The target is a ligand-binding SRPBCC domain-containing protein from Actinomycetes. The site considered here spans helices, strands and loops, and is largely hydrophobic, with a few charged side chains in its helical part.

Target sequence: MSHPVIVEHSSIAAAEPTDVWTRITDPAGINDELSPLLAMRMPRRMRGTTVDRVPVGEPLGKAPLLLFGVLPVDYDALTIAELEPGRRFHEKSTMLTMHRWEHERTLTAAGPGRTRVHDRLTMELRAPLARLPYGHELARRIVTGLFEHRHRRLARHFAGVVCS

The starting design is a minibinder of 90 residues: DKEFRALIAEAKKVARKKGNDPKRVLAGYKALSMVPFPEVTLEDVGYSEDMSDDEFLVRFYRALKRHGKGRLFLHFMKLIIADMDDDDDN

The binder meets the site mainly through its second and fourth helices. Helix 2 lies against target Leu37, Phe68, Arg141, Ile142 and Gly145, and the loop that follows it also reaches target Arg141. Helix 4 covers target residues from Leu129 to Ile142 and extends to target Val73.

All structures and outcomes described here are computed predictions, and none comes from a laboratory measurement. Each trial mutates the baseline, meaning the best design so far, and is compared with it. Mutations always refer to the binder.

## Trial 1: E39R

Variant E39R, assessed against the target, shows a large loss in predicted affinity. Binder Glu39 sits in the loop after helix 2 and forms a salt bridge with target Arg141. With arginine in its place, the binder has no reliably predicted position on the target. The charge reversal probably replaces an attraction with a repulsion, and the starting design remains the baseline.

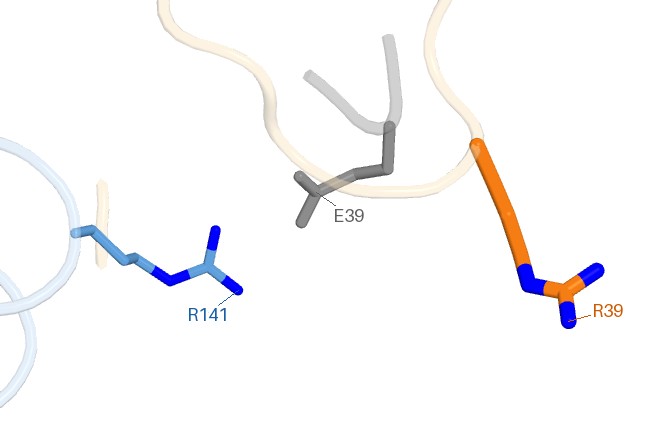
E39R is overlaid on the earlier pose beside target Arg141, with the old side chain in gray, the new one in orange and the target in blue. Here and below, any dashes link polar atoms that lie close in one sampled model; the text counts only contacts that most of the models share.

## Trial 2: R24Y

With R24Y, predicted binding goes down sharply. Binder Arg24, in helix 2, only grazes target Val70, yet the tyrosine variant cannot be placed on the target with confidence. So slight a contact does not explain so large a loss. The charge or flexibility of arginine may matter to the binder itself, and the residue is retained.

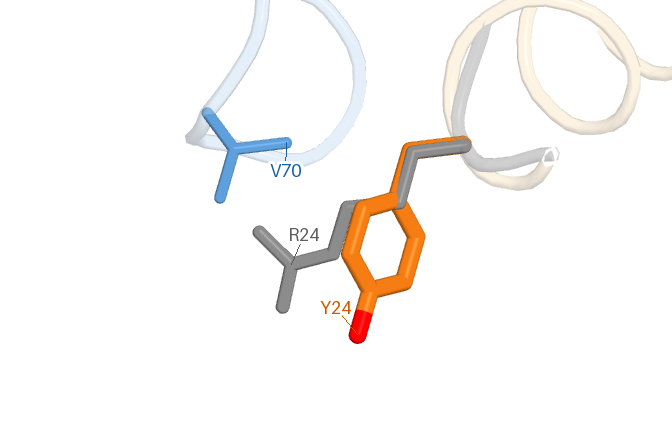
R24Y is superimposed on the earlier pose next to target Val70.

## Trial 3: E39W+R71E

The binder bearing E39W+R71E is predicted to engage the target far less tightly than the baseline does. Tryptophan cannot form the salt bridge that binder Glu39 makes with target Arg141, while glutamate reverses the charge of binder Arg71, a helix 4 residue resting on target Tyr134. No dependable bound arrangement emerges. The missing salt bridge is a plausible cause, but the two effects cannot be separated here, and neither mutation is kept.

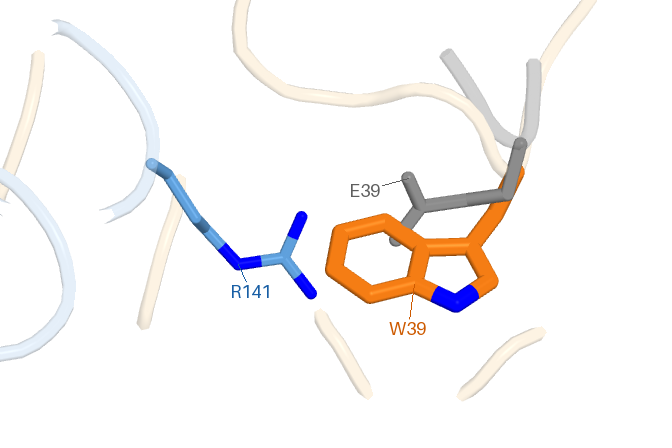
E39W is shown on the earlier pose with target Arg141.

## Trial 4: L79E

The L79E mutant is expected to bind the target much less avidly than the baseline. Binder Leu79, in helix 4, lies against target Leu129, and the binding mode becomes uncertain once it is replaced. A carboxylate is costly to remove from water unless a polar partner compensates, which a leucine side chain cannot do. That mismatch is the likely reason for the loss, and binder Leu79 stays.

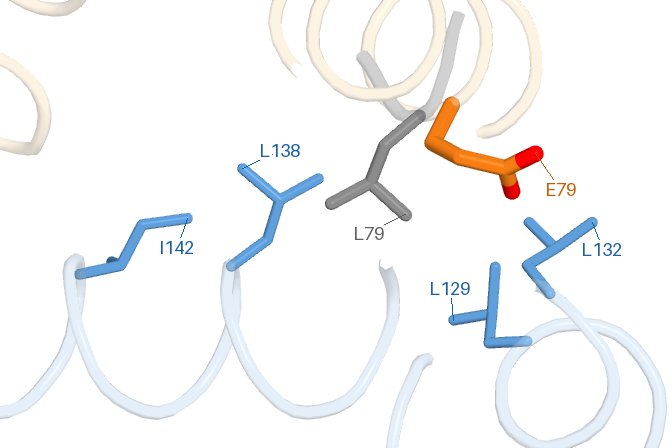
L79E is shown among target Leu129, Leu132, Leu138 and Ile142.

## Trial 5: F37M

Taken alone, the F37M variant may well bind far less tightly than the baseline, according to the prediction. Binder Phe37, in the loop after helix 2, rests against target Arg141, whereas the methionine variant yields no convincing complex. An aromatic ring offers arginine a broad, rigid face that a flexible thioether lacks. Hydrophobicity by itself therefore seems insufficient here, and the mutation is set aside.

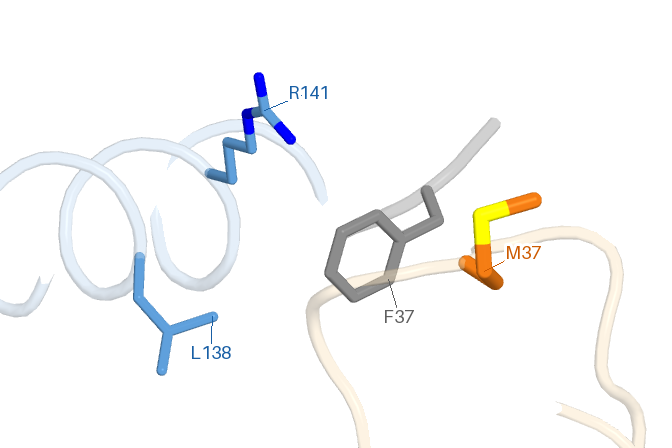
F37M is shown with target Leu138 and Arg141.

## Trial 6: E39M

Should the binder carry E39M, its affinity for the target is predicted to fall steeply. Methionine removes the charge that pairs binder Glu39 with target Arg141, and the binder is again left without a well-defined placement. Since a neutral side chain of moderate size also fares badly, repulsion and bulk are not needed to account for the losses at this position. The feature common to all of them is the missing salt bridge, and the baseline keeps its glutamate.

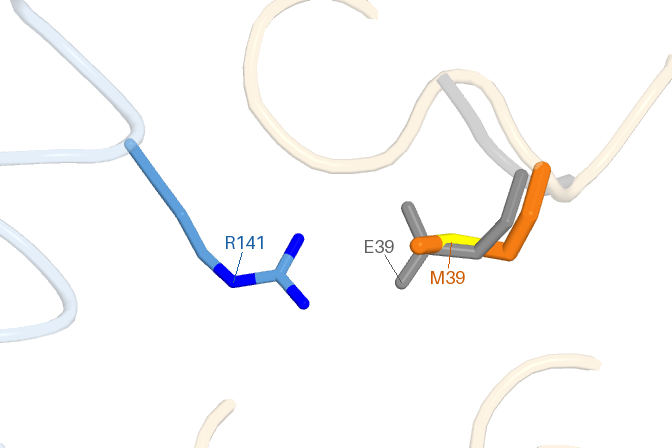
E39M is laid over the earlier pose beside target Arg141.

## Trial 7: A31R+P36V

Variant A31R+P36V, modelled against the target, shows a large gain in predicted affinity. Both positions lie in helix 2. Binder Ala31 touches target Phe68, while the longer Arg31 reaches target Pro36 and Leu37 instead. Binder Val36 preserves the interactions of the proline it replaces, a backbone hydrogen bond to target Arg141 and contact with target Arg141 and Ile142.

Elsewhere, binder Leu32 now meets target Phe68, and binder Met84 meets target Leu71. Binder Lys69 no longer presses against the similarly charged target Arg141. These changes suggest that the interface settles differently, perhaps because removing proline relaxes the helix or because arginine adds reach. Neither mutation can be credited separately, and both enter the new baseline.

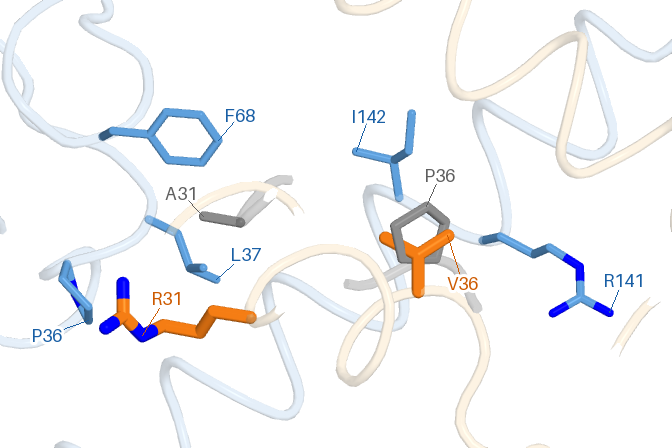
A31R+P36V is shown with target Pro36, Leu37, Phe68, Arg141 and Ile142.

## Trial 8: N20V

With N20V, computed binding goes up markedly. Binder Asn20, in the loop before helix 2, contacts target Leu71, and valine contacts both Val70 and Leu71 on that target strand. Further contacts form between binder Lys18 and target Leu71, binder Arg24 and target Val70, and binder Met84 and target Leu67. A branched hydrocarbon probably suits this aliphatic surface better than a polar amide does, allowing nearby residues to close in. N20V is carried forward.

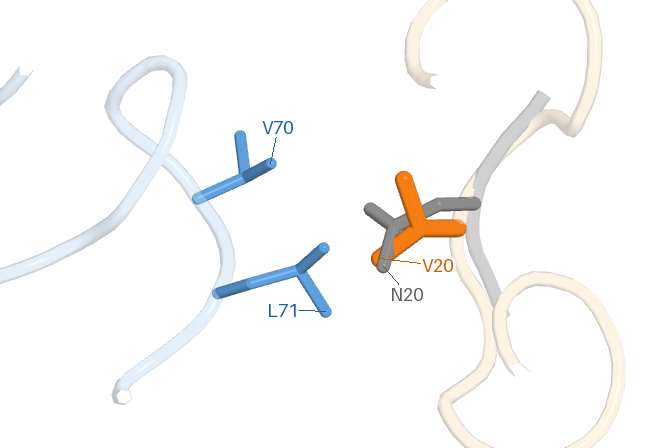
N20V is shown against target Val70 and Leu71.

## Trial 9: R71V

The binder bearing R71V is predicted to engage the target about as tightly as the baseline does. Valine at this helix 4 position touches target Tyr134, just as arginine does. Neither the positive charge nor the length of binder Arg71 appears essential to that contact. With no clear advantage, the mutation is not adopted.

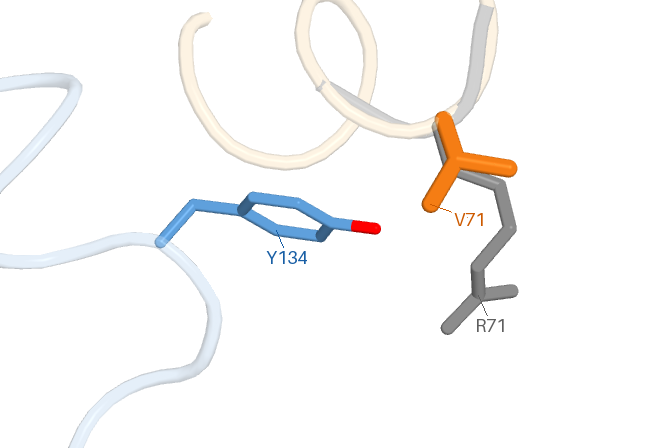
R71V is shown beside target Tyr134.

## Trial 10: V35L

The V35L mutant is expected to bind the target less avidly than the baseline. Binder Val35, in helix 2, fits against target Leu37 and Gly145, and leucine keeps these contacts while also reaching target His149. The added contact thus brings no net benefit. One interpretation is that glycine allows a close approach to the target helix, which a longer side chain disturbs. Binder Val35 is retained.

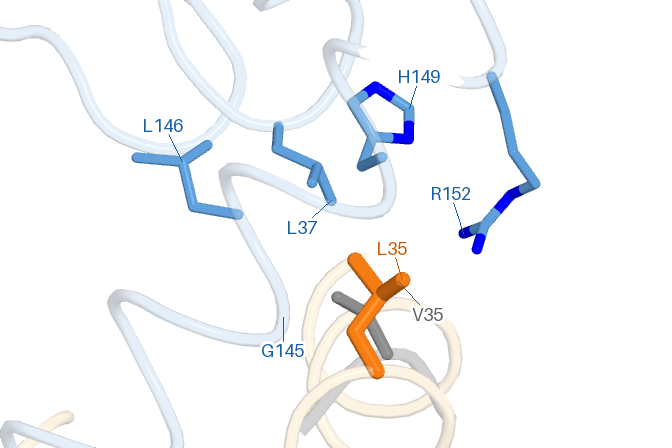
V35L is shown with target Leu37, Gly145, Leu146, His149 and Arg152.

## Trial 11: H75L

On its own, H75L may well make the binder hold the target less tightly than the baseline, as modelled. Binder His75, in helix 4, lies against target Pro133 and Tyr134. Leucine keeps the tyrosine contact but exchanges target Pro133 for Leu138. In addition, binder Arg24 loses its hold on target Val70, and binder Phe76 parts from target Ile142. The substitution seems to shift the wider interface unfavorably, and it is not kept.

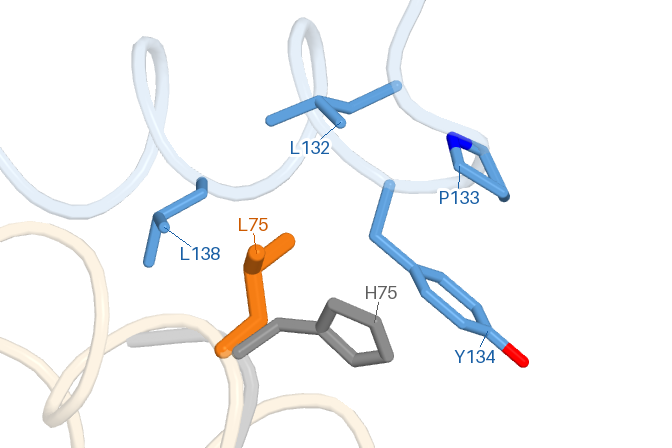
H75L is shown among target Leu132, Pro133, Tyr134 and Leu138.

## Trial 12: V36Y+M84N

Should the binder carry V36Y+M84N, its computed affinity falls a long way. In the baseline, binder Val36 sits against target Arg141 and Ile142, with a backbone hydrogen bond to the former, and binder Met84 in helix 4 contacts target Leu67 and Leu71. The variant has no trustworthy bound structure. Tyrosine may be too large for its site, or asparagine too polar for the leucines, and the trial does not distinguish these explanations. Both mutations are dropped.

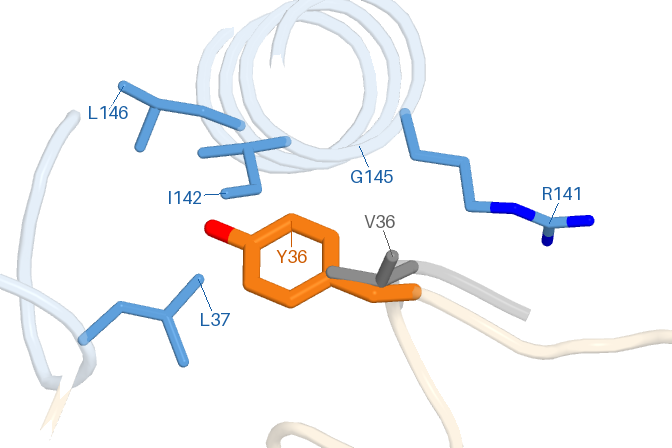
V36Y is shown with target Leu37, Arg141, Ile142, Gly145 and Leu146.

## Trial 13: V35E+E39Y

Variant V35E+E39Y, evaluated against the target, shows a large loss in modelled affinity. It places a charge where binder Val35 meets target Leu37 and Gly145, and removes the salt bridge from binder Glu39 to target Arg141. The geometry of the resulting complex is unresolved. The loss agrees with the other replacements of binder Glu39, so the separate cost of V35E is unknown. The baseline is unchanged.

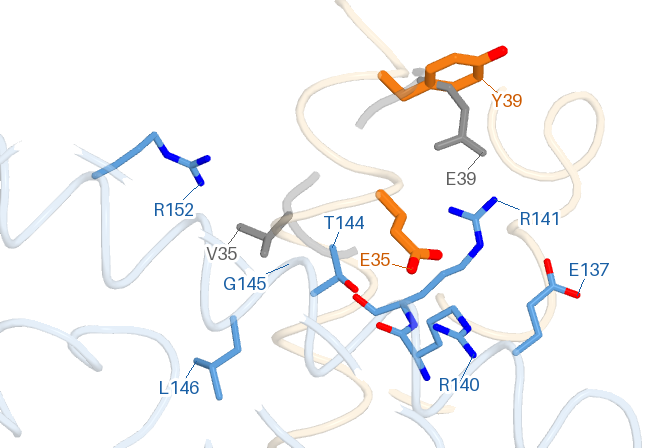
V35E+E39Y is overlaid on the earlier pose near target residues including Glu137, Arg141, Gly145 and Arg152.

## Trial 14: N90G

With N90G, predicted binding stays roughly where it is. Binder Asn90, the last residue of the chain, has no persistent contact with the target, and glycine only brushes target Lys62 and Tyr75. Such marginal contacts from a presumably mobile terminus are unlikely to contribute much. The mutation is not carried forward.

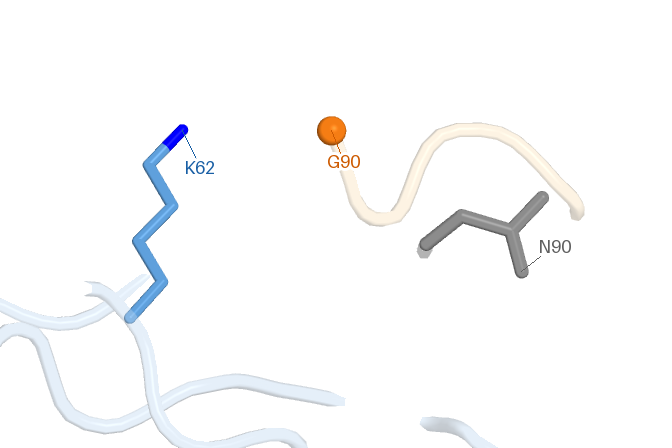
N90G is shown near target Lys62, with the old binder superimposed on the new pose.

## Trial 15: Y29L

The binder bearing Y29L is predicted to engage the target more tightly than the baseline does. Binder Tyr29, in helix 2, makes only glancing contact with target Phe68, whereas leucine settles against it. The smaller, wholly nonpolar side chain probably fits more readily beside this aromatic loop residue, which binder Leu32 also contacts. Y29L joins the baseline.

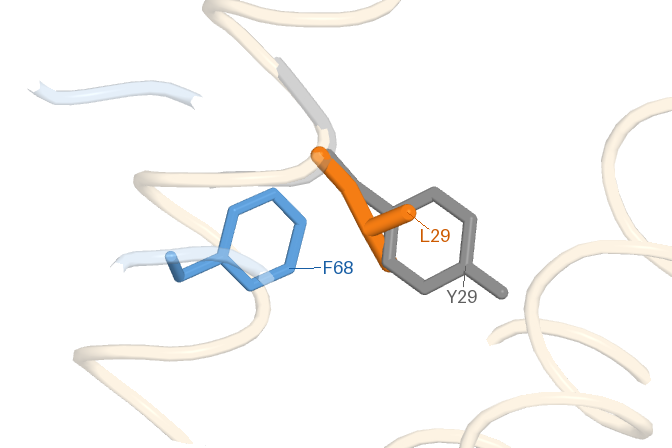
Y29L is shown against target Phe68.

## Trial 16: H75Q

The H75Q mutant is expected to bind the target much as the baseline does. Glutamine preserves the contacts of binder His75 with target Pro133 and Tyr134, and also reaches target Leu138. Leucine at this position reaches the same residue but gives up target Pro133 and fares worse. The comparison suggests that polarity, or continued contact with the proline, matters more than the added contact. Histidine remains in the baseline.

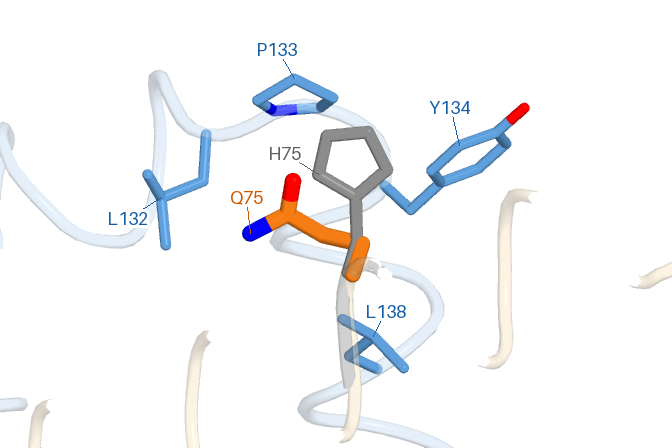
H75Q is shown with target Leu132, Pro133, Tyr134 and Leu138.

## Trial 17: R24P+L72K

Taken together, R24P+L72K may well leave the binder far less tightly bound than the baseline, the prediction indicates. Binder Arg24 contacts target Val70, while binder Leu72, in helix 4, nestles among target Tyr134, Glu137, Leu138 and Arg141. No credible docking is obtained for the variant. Proline may disrupt helix 2, and lysine would bring a positive charge into a partly hydrophobic site beside target Arg141. Either or both could be responsible, and neither is kept.

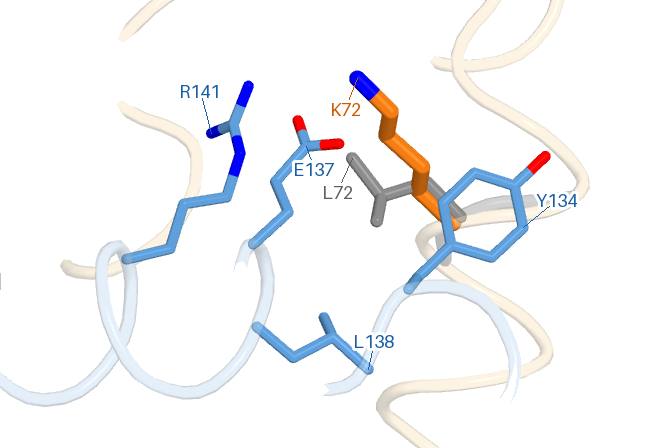
L72K is laid over the earlier pose among target Tyr134, Glu137, Leu138 and Arg141.

## The resulting design

The best design overall is N20V+Y29L+A31R+P36V. It is predicted to bind far better than the starting design, and its interface is modelled with confidence.

Final sequence: DKEFRALIAEAKKVARKKGVDPKRVLAGLKRLSMVVFPEVTLEDVGYSEDMSDDEFLVRFYRALKRHGKGRLFLHFMKLIIADMDDDDDN

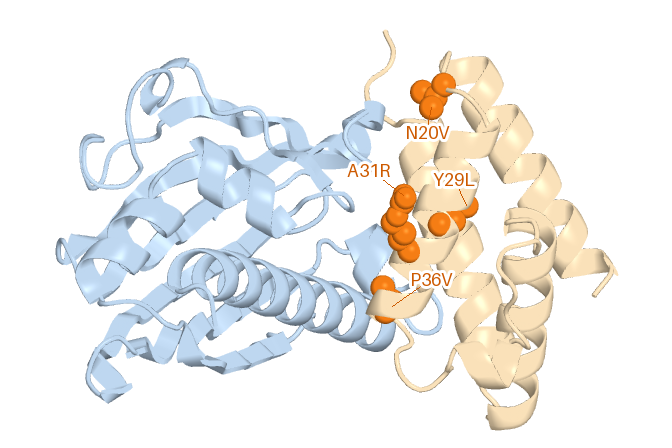
The final complex is shown with the target in pale blue, the binder in pale orange and the side chains that differ from the start as orange spheres.

## What the predictions favor

Around target Arg141, the predictions favor an acidic partner at binder position 39 and an aromatic ring at position 37, together with the backbone hydrogen bond from position 36. On the nonpolar surface formed by target Phe68, Val70 and Leu71, they favor aliphatic side chains, with valine at binder position 20 and leucine at 29. Binder Arg31 and Val36 are favored as a pair, and valine is preferred to leucine at position 35, opposite target Gly145.

Along helix 4, binder Leu72, Phe76, Leu79 and Met84 supply hydrophobic contacts, although only Leu79 is tested alone. Binder position 75 accepts histidine or glutamine better than leucine, while positions 71 and 90 tolerate valine and glycine, respectively.

The predictions argue against removing the salt bridge, replacing the aromatic ring beside it with a flexible chain, or setting a charge against the target's hydrophobic surface. More tentatively, since the evidence comes from paired mutations, they disfavor a bulky residue at binder position 36 and proline at position 24, where tyrosine alone is also a poor substitute for arginine. Overall, they favor closely fitting nonpolar side chains across the site, with a complementary charge at target Arg141.